# Fitting a nanobody to a LexA DNA-binding domain protein

The surface this nanobody covers is a group of helices and adjoining loops on a LexA repressor DNA-binding domain-containing protein. It mixes hydrophobic side chains with polar and charged ones. Every structure and outcome here is a computed prediction rather than a laboratory measurement.

Target sequence: MKWMQFIKNRRINMKDLTPRQQDLLQFIIAFKQTNGYSPTCREMRTGINTKSKSHIEQMLDTLEDKKYIKIKHRKGMPSIIKICKFPELNLD

Starting nanobody: QVQLQESGGGLVQAGGSLRLSCAASGSIFSEGMMTWYRQAPGKQREWVATMFVSGSQTYASSVEGRFTLSRDNAKNTVYLQMNSLKPEDTAVYYCNLNLLIDQYWGQGTQVTVSS

Numbering runs sequentially along each chain, without an antibody scheme. At the start, the binder's CDR2 loop lies against target D23, Q26, F27 and G47 to N49, while CDR3 meets target I12, I29, Q33 and their neighbours. Each mutant is made from, and compared with, the best design so far.

## CDR2 and CDR3 along the central helix

Q: What happens to predicted affinity when S56I and Q57T enter CDR2?

A: It falls. Binder S56 hydrogen-bonds to target D23, which isoleucine's side chain cannot do, and Q57 grazes target N49. The mutant cannot be placed reliably, so its contacts are unknown.

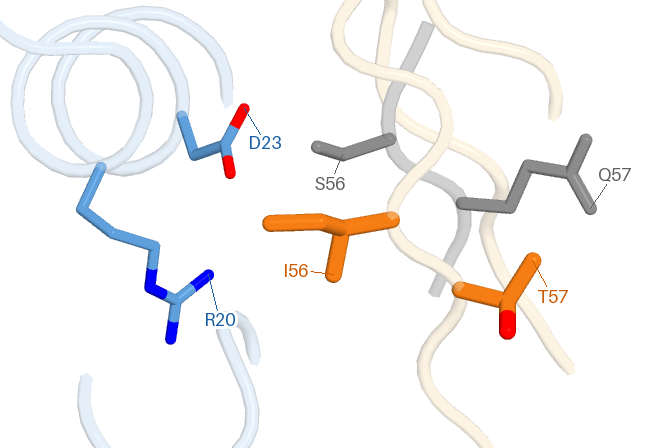
S56I and Q57T near target R20 and D23, with old side chains gray, new ones orange and target residues blue. In every panel, a dashed line is a polar contact in that particular model; the text goes by what most predictions agree on, which may be fewer bonds.

Q: Is L99G, in CDR3, a predicted upgrade?

A: Yes, and it is carried forward. Leucine only brushes target I12 and L89, and glycine brushes L89 and L91. Binder V53 gains a backbone hydrogen bond to target Q26, so removing a little-used side chain may let the loops settle.

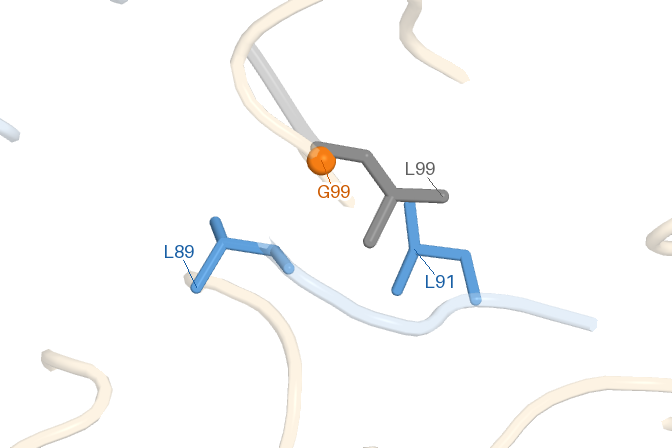
L99G near target L89 and L91, with the old binder laid onto the new pose.

Q: Do F52L and D102L hurt predicted binding?

A: Yes, they hurt it. Binder F52 rests against target D23, Q26, F27 and I48, but the smaller leucine keeps only D23 and I48. In CDR3, position 102 trades a faint touch on target L91 for one on W3. The binder moves, rearranging CDR2's hydrogen bonds.

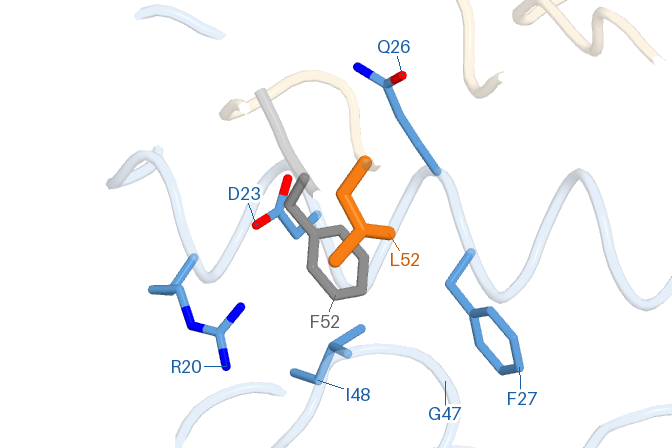
F52L among target D23, Q26, F27 and I48.

Q: Do S56T and Q57T improve modelled binding?

A: No, they make it much worse. T56 preserves the hydrogen bond to target D23, and T57 gains a faint touch on target N49. The binder repositions, but these contacts do not explain so large a loss.

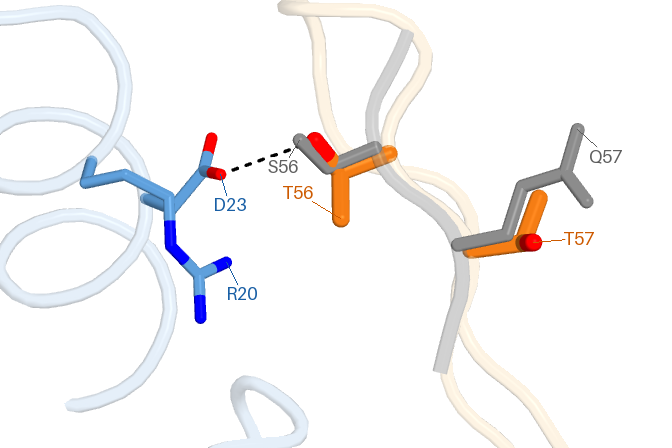
S56T and Q57T near target R20 and D23.

Q: How does predicted affinity respond to D102M and Q103L in CDR3?

A: It falls sharply. M102 merely skims target W3, while L103 presses against target Q33, which glutamine only grazed. The binder moves and its L100 leaves target P87, a rearrangement that may outweigh the new contact.

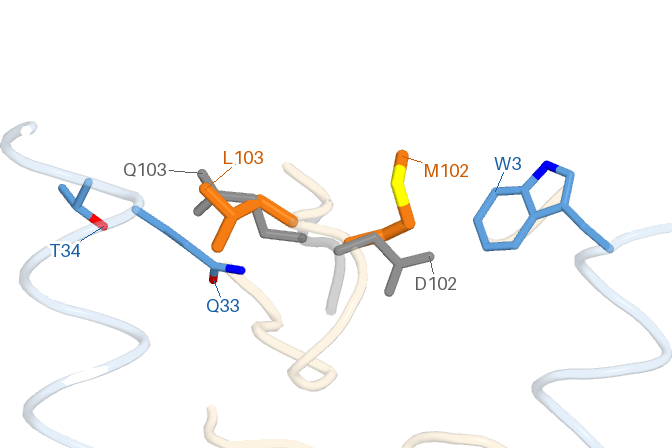
D102M and Q103L near target W3, Q33 and T34, with the old binder laid onto the new pose.

Q: Is F52L alone an upgrade in the model?

A: No, a downgrade. Leucine again gives up target Q26 and F27. As the binder shifts, its V53 and S54 backbones bond to target D23, but S56 loses that partner and M33 leaves target A30. In this setting, the aromatic ring seems to steady the fit.

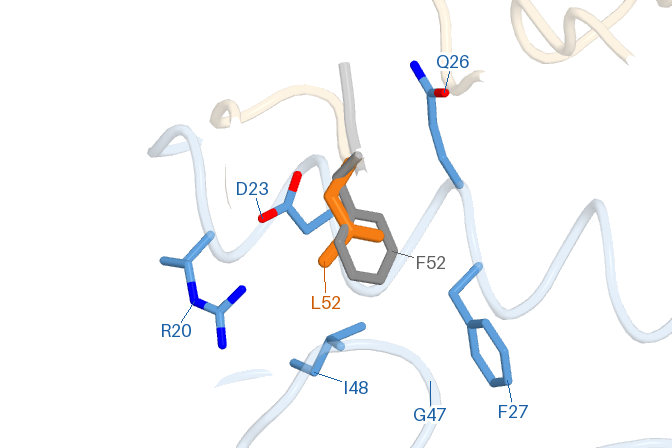
F52L beside target D23, Q26, F27 and I48.

Q: Do F52L, T58N and D102L together hurt computed binding?

A: Yes, badly. L52 loses the same contacts, and the binder moves. N58 hydrogen-bonds to the backbone of target T46 and G47 but gives up threonine's packing against G47 and I48. L102 now rests on target W3, yet the combination still loses.

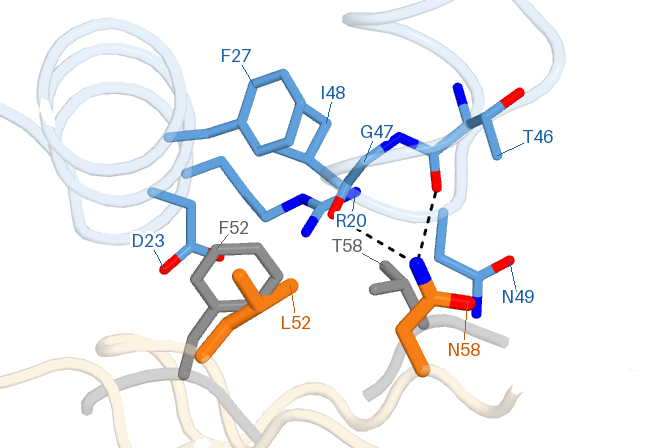
F52L and T58N near target D23, F27 and T46 to N49.

Q: Do L97F, G99D and L100V in CDR3 improve predicted binding?

A: No, they make it worse. F97 loses leucine's contact with target L91, and D99 only brushes target I12. V100 keeps the backbone bond to target Q33 but exchanges Q26, I29, P87 and L89 for I12. The displaced loop probably covers this largely hydrophobic surface less well.

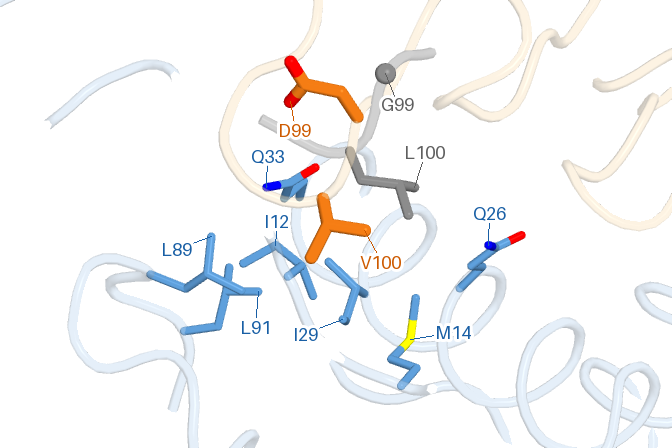
L100V and G99D near target I12, Q26, I29, Q33 and L89.

## CDR1 and the neighbouring loops

Q: What happens to modelled affinity with S27G and M33L in CDR1, plus S56G?

A: It falls. G27 loses light contact with the target's tail, L33 keeps target Q26 but not A30, and G56 has no hydroxyl for target D23. Binder F52 and V53 also lose their hold on Q26, so the cost may be shared.

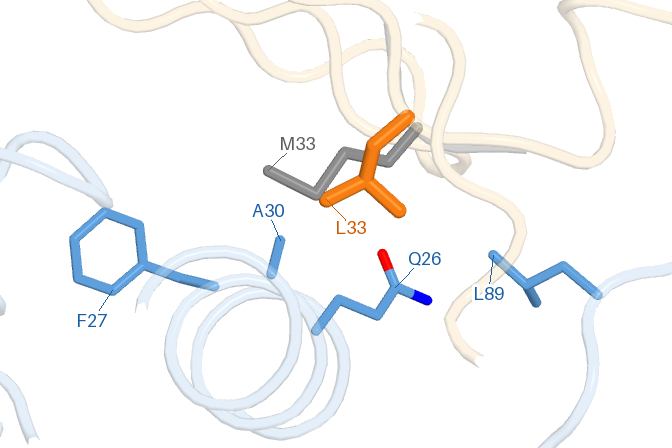
M33L near target Q26, F27 and A30.

Q: Is the combination of F52L, S56T and G99Y a predicted upgrade?

A: Yes, and all three changes are kept. L52 still meets only target D23 and I48, T56 trades its D23 hydrogen bond for light touches, and Y99 grazes target Q26. The binder settles differently, with its V53 and S54 backbones bonding to D23 and S54 against target P19. F52L loses on its own, so its effect evidently depends on the accompanying changes.

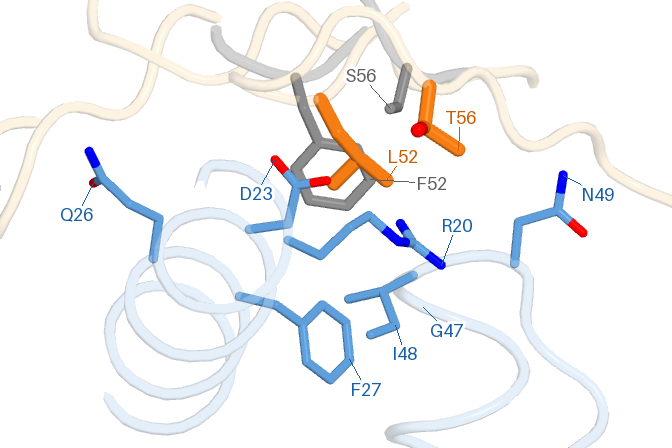
F52L and S56T near target R20, D23, I48 and N49.

## CDR3 and the CDR2 tip

Q: Does Y99D hurt predicted binding?

A: Yes, severely. Tyrosine only grazes target Q26, and aspartate finds no lasting partner. Some contacts appear elsewhere, but the V53 backbone bond to target D23, the L100 backbone bond to target Q26 and S54's contact with target P19 disappear. Tyrosine may therefore support the overall arrangement more than it grips directly.

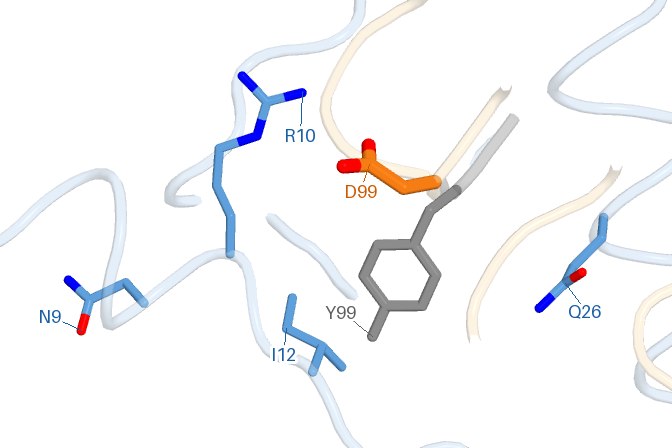
Y99D near target R10, I12 and Q26.

Q: Do L52I and N98Q improve computed binding?

A: No, they make it far worse. I52 meets target D23 and I48 just as leucine does. Q98 keeps target A30 and adds a hydrogen bond to Q33, while binder Y99 and L100 reach target R11. These contacts leave the loss unexplained.

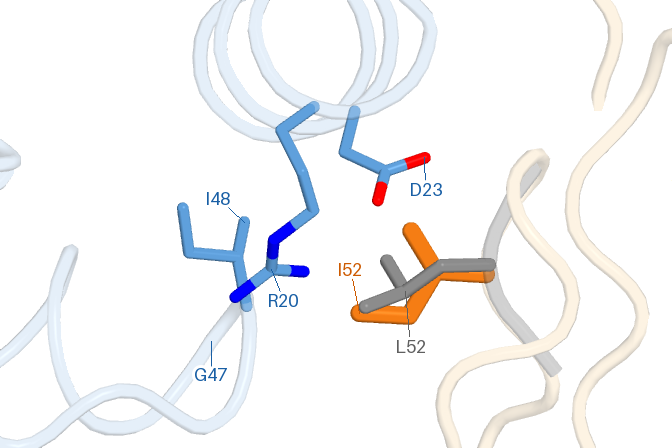
L52I near target R20, D23 and I48.

Q: Where does predicted affinity go with L52I, V53R and L100W?

A: Steeply down. I52 keeps its partners, and W100 spreads across target M14, Q22, L25, Q26 and I29 but leaves F86. R53 forms a salt bridge with target D23 in place of valine's backbone bond, while binder S54 loses its D23 backbone bond and its contact with target P19. Larger side chains may be unseating the CDR2 tip.

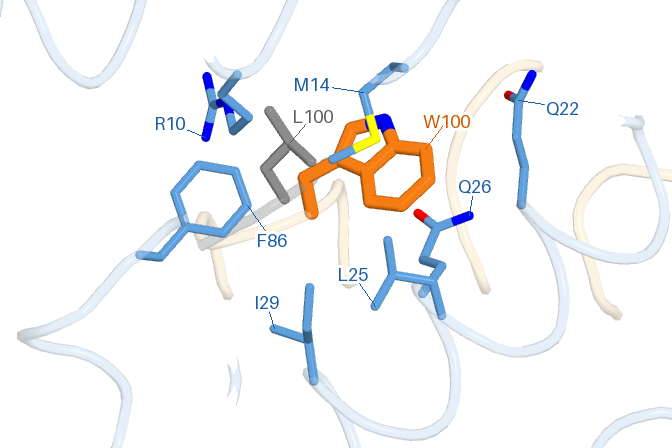
L100W among target M14, Q22, L25, Q26, I29 and F86.

Q: Are Q57T, Y99L and D102E an upgrade in the model?

A: No, a large downgrade. T57 retains the backbone bond to target N49, L99 moves from target Q26 to W3 and I7, and E102 loses a faint touch on target Q33. As with Y99D, the backbone bonds from binder V53 and L100 vanish, along with S54's contact with target P19, which may explain the drop.

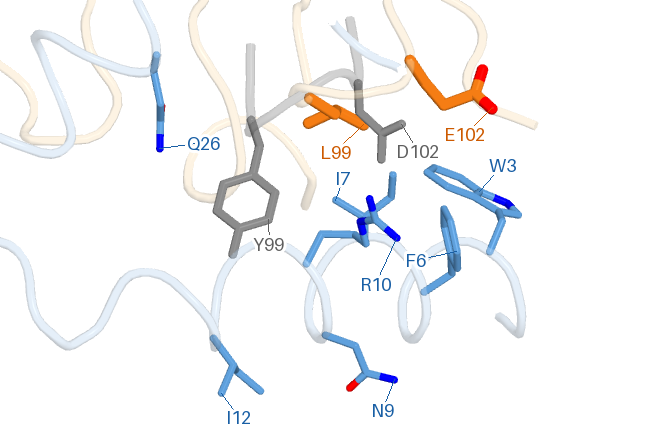
Y99L and D102E near target W3, I7 and Q26.

Q: Do L52I and L100V hurt modelled binding?

A: Yes, greatly. Binder L52 sits against target D23 and I48, and L100 against target M14 and F86, but the mutant yields no trustworthy placement. Both replacements branch close to the backbone, which might fit poorly, though neither is tested alone.

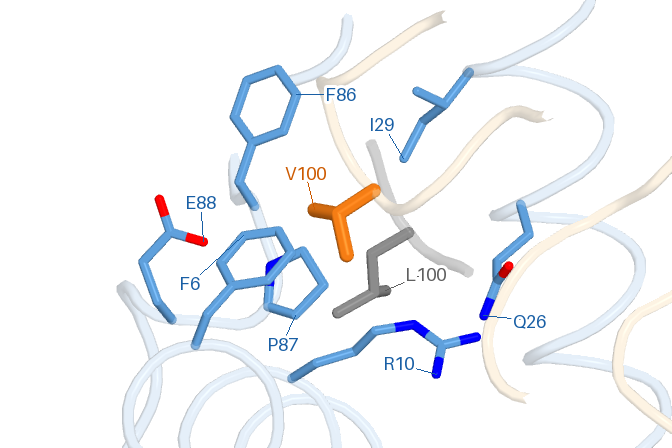
L100V near target Q26, I29 and F86.

Q: Do T56Y and D102F improve predicted binding?

A: No, they are roughly neutral, and neither is kept. Y56 leans on target R20 where threonine made only light contacts, and F102 leaves target Q33 to cover W3 and I7. The added packing brings no net gain, though opposing effects could be cancelling.

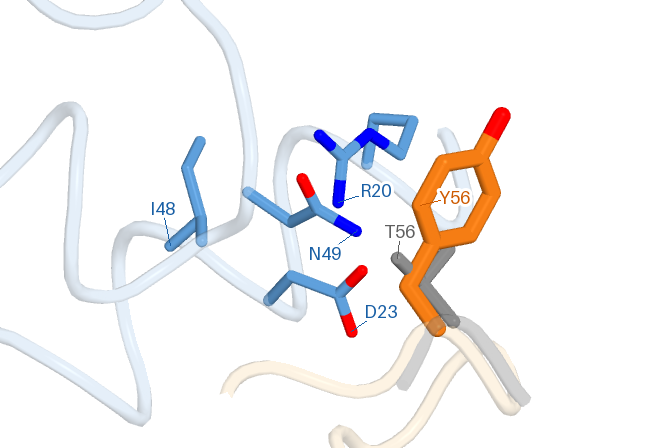
T56Y near target R20, D23, I48 and N49.

Q: What happens to computed affinity when T56V and Y99L are introduced?

A: It falls. Both new side chains keep their predecessors' light touches, V56 around target D23 and L99 on target Q26. Yet binder S54 leaves target P19 and L100 loses its backbone bond to Q26, losses that accompany every replacement of Y99.

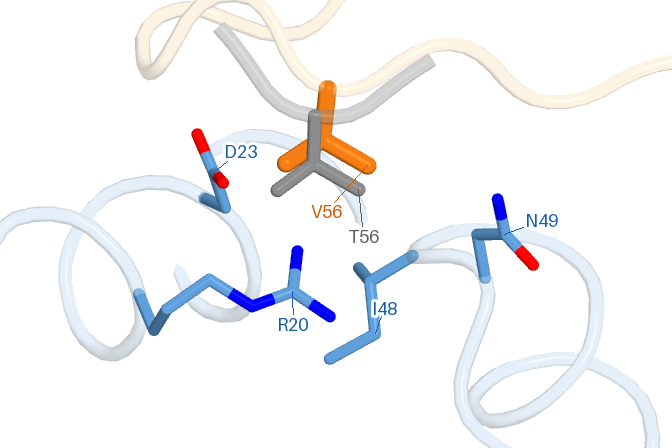
T56V near target R20, D23, I48 and N49.

## The target's first helix and the loop around G47

Q: Is D102L alone a predicted upgrade?

A: Yes, and it is carried forward. Aspartate only brushes target Q33, whereas leucine nestles against target W3, M4 and I7, a hydrophobic patch that should suit it better than a charge. Binder L100 also reaches I7, and V53 reaches target Q22. In the earlier losing mutants, L102 meets only W3, so the pose probably matters.

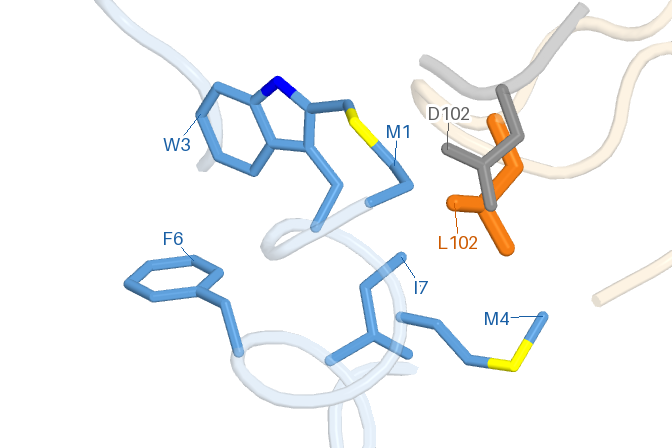
D102L beside target W3, M4 and I7.

Q: Do M34T in CDR1 and T58H in CDR2 hurt predicted binding?

A: No, they help, and both are kept. Binder position 34 has no lasting target contact before or after. H58, like threonine, hydrogen-bonds to the backbone of target T46 and rests against N49. The contacts neither explain the gain nor show which change supplies it.

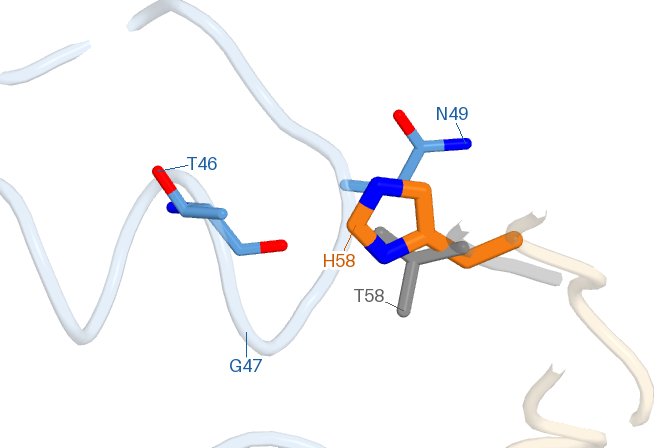
T58H near target T46, G47 and N49.

## The whole interface

This last mutant is the best design overall. It differs from the start by M34T, F52L, S56T, T58H, L99Y and D102L, and it is predicted to bind far better, with a confidently modelled interface.

Final sequence: QVQLQESGGGLVQAGGSLRLSCAASGSIFSEGMTTWYRQAPGKQREWVATMLVSGTQHYASSVEGRFTLSRDNAKNTVYLQMNSLKPEDTAVYYCNLNYLILQYWGQGTQVTVSS

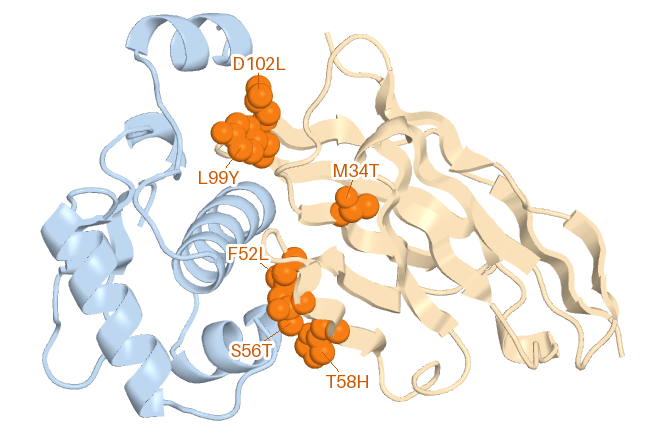
The final complex, with the target pale blue, the binder pale orange and side chains that differ from the start as orange spheres.

The predictions favor a hydrophobic CDR3. Binder L100, I101 and L102 together cover target W3, M4, I7, I12, M14, F86 and L89, while backbone bonds from L100 and I101 hold target Q26 and Q33. Leucine at 102 has the most direct support, and tyrosine at 99, finally resting on target M14, appears to steady the arrangement.

In CDR2, they favor compact V53 and S54, whose backbones bond to target D23, with S54 against target P19. Binder L52 meets target D23 and I48, but is favored only alongside T56 and Y99. Binder Q57 and H58 supply polar contacts to target N49 and T46.

The predictions argue against aspartate at binder position 99. Mutants containing I52, T57, V100, W100 or L99 in place of tyrosine also fare poorly, although each carries other changes. Extra contacts, even a salt bridge, do not ensure a predicted gain, so judge each change by how both loops sit afterwards.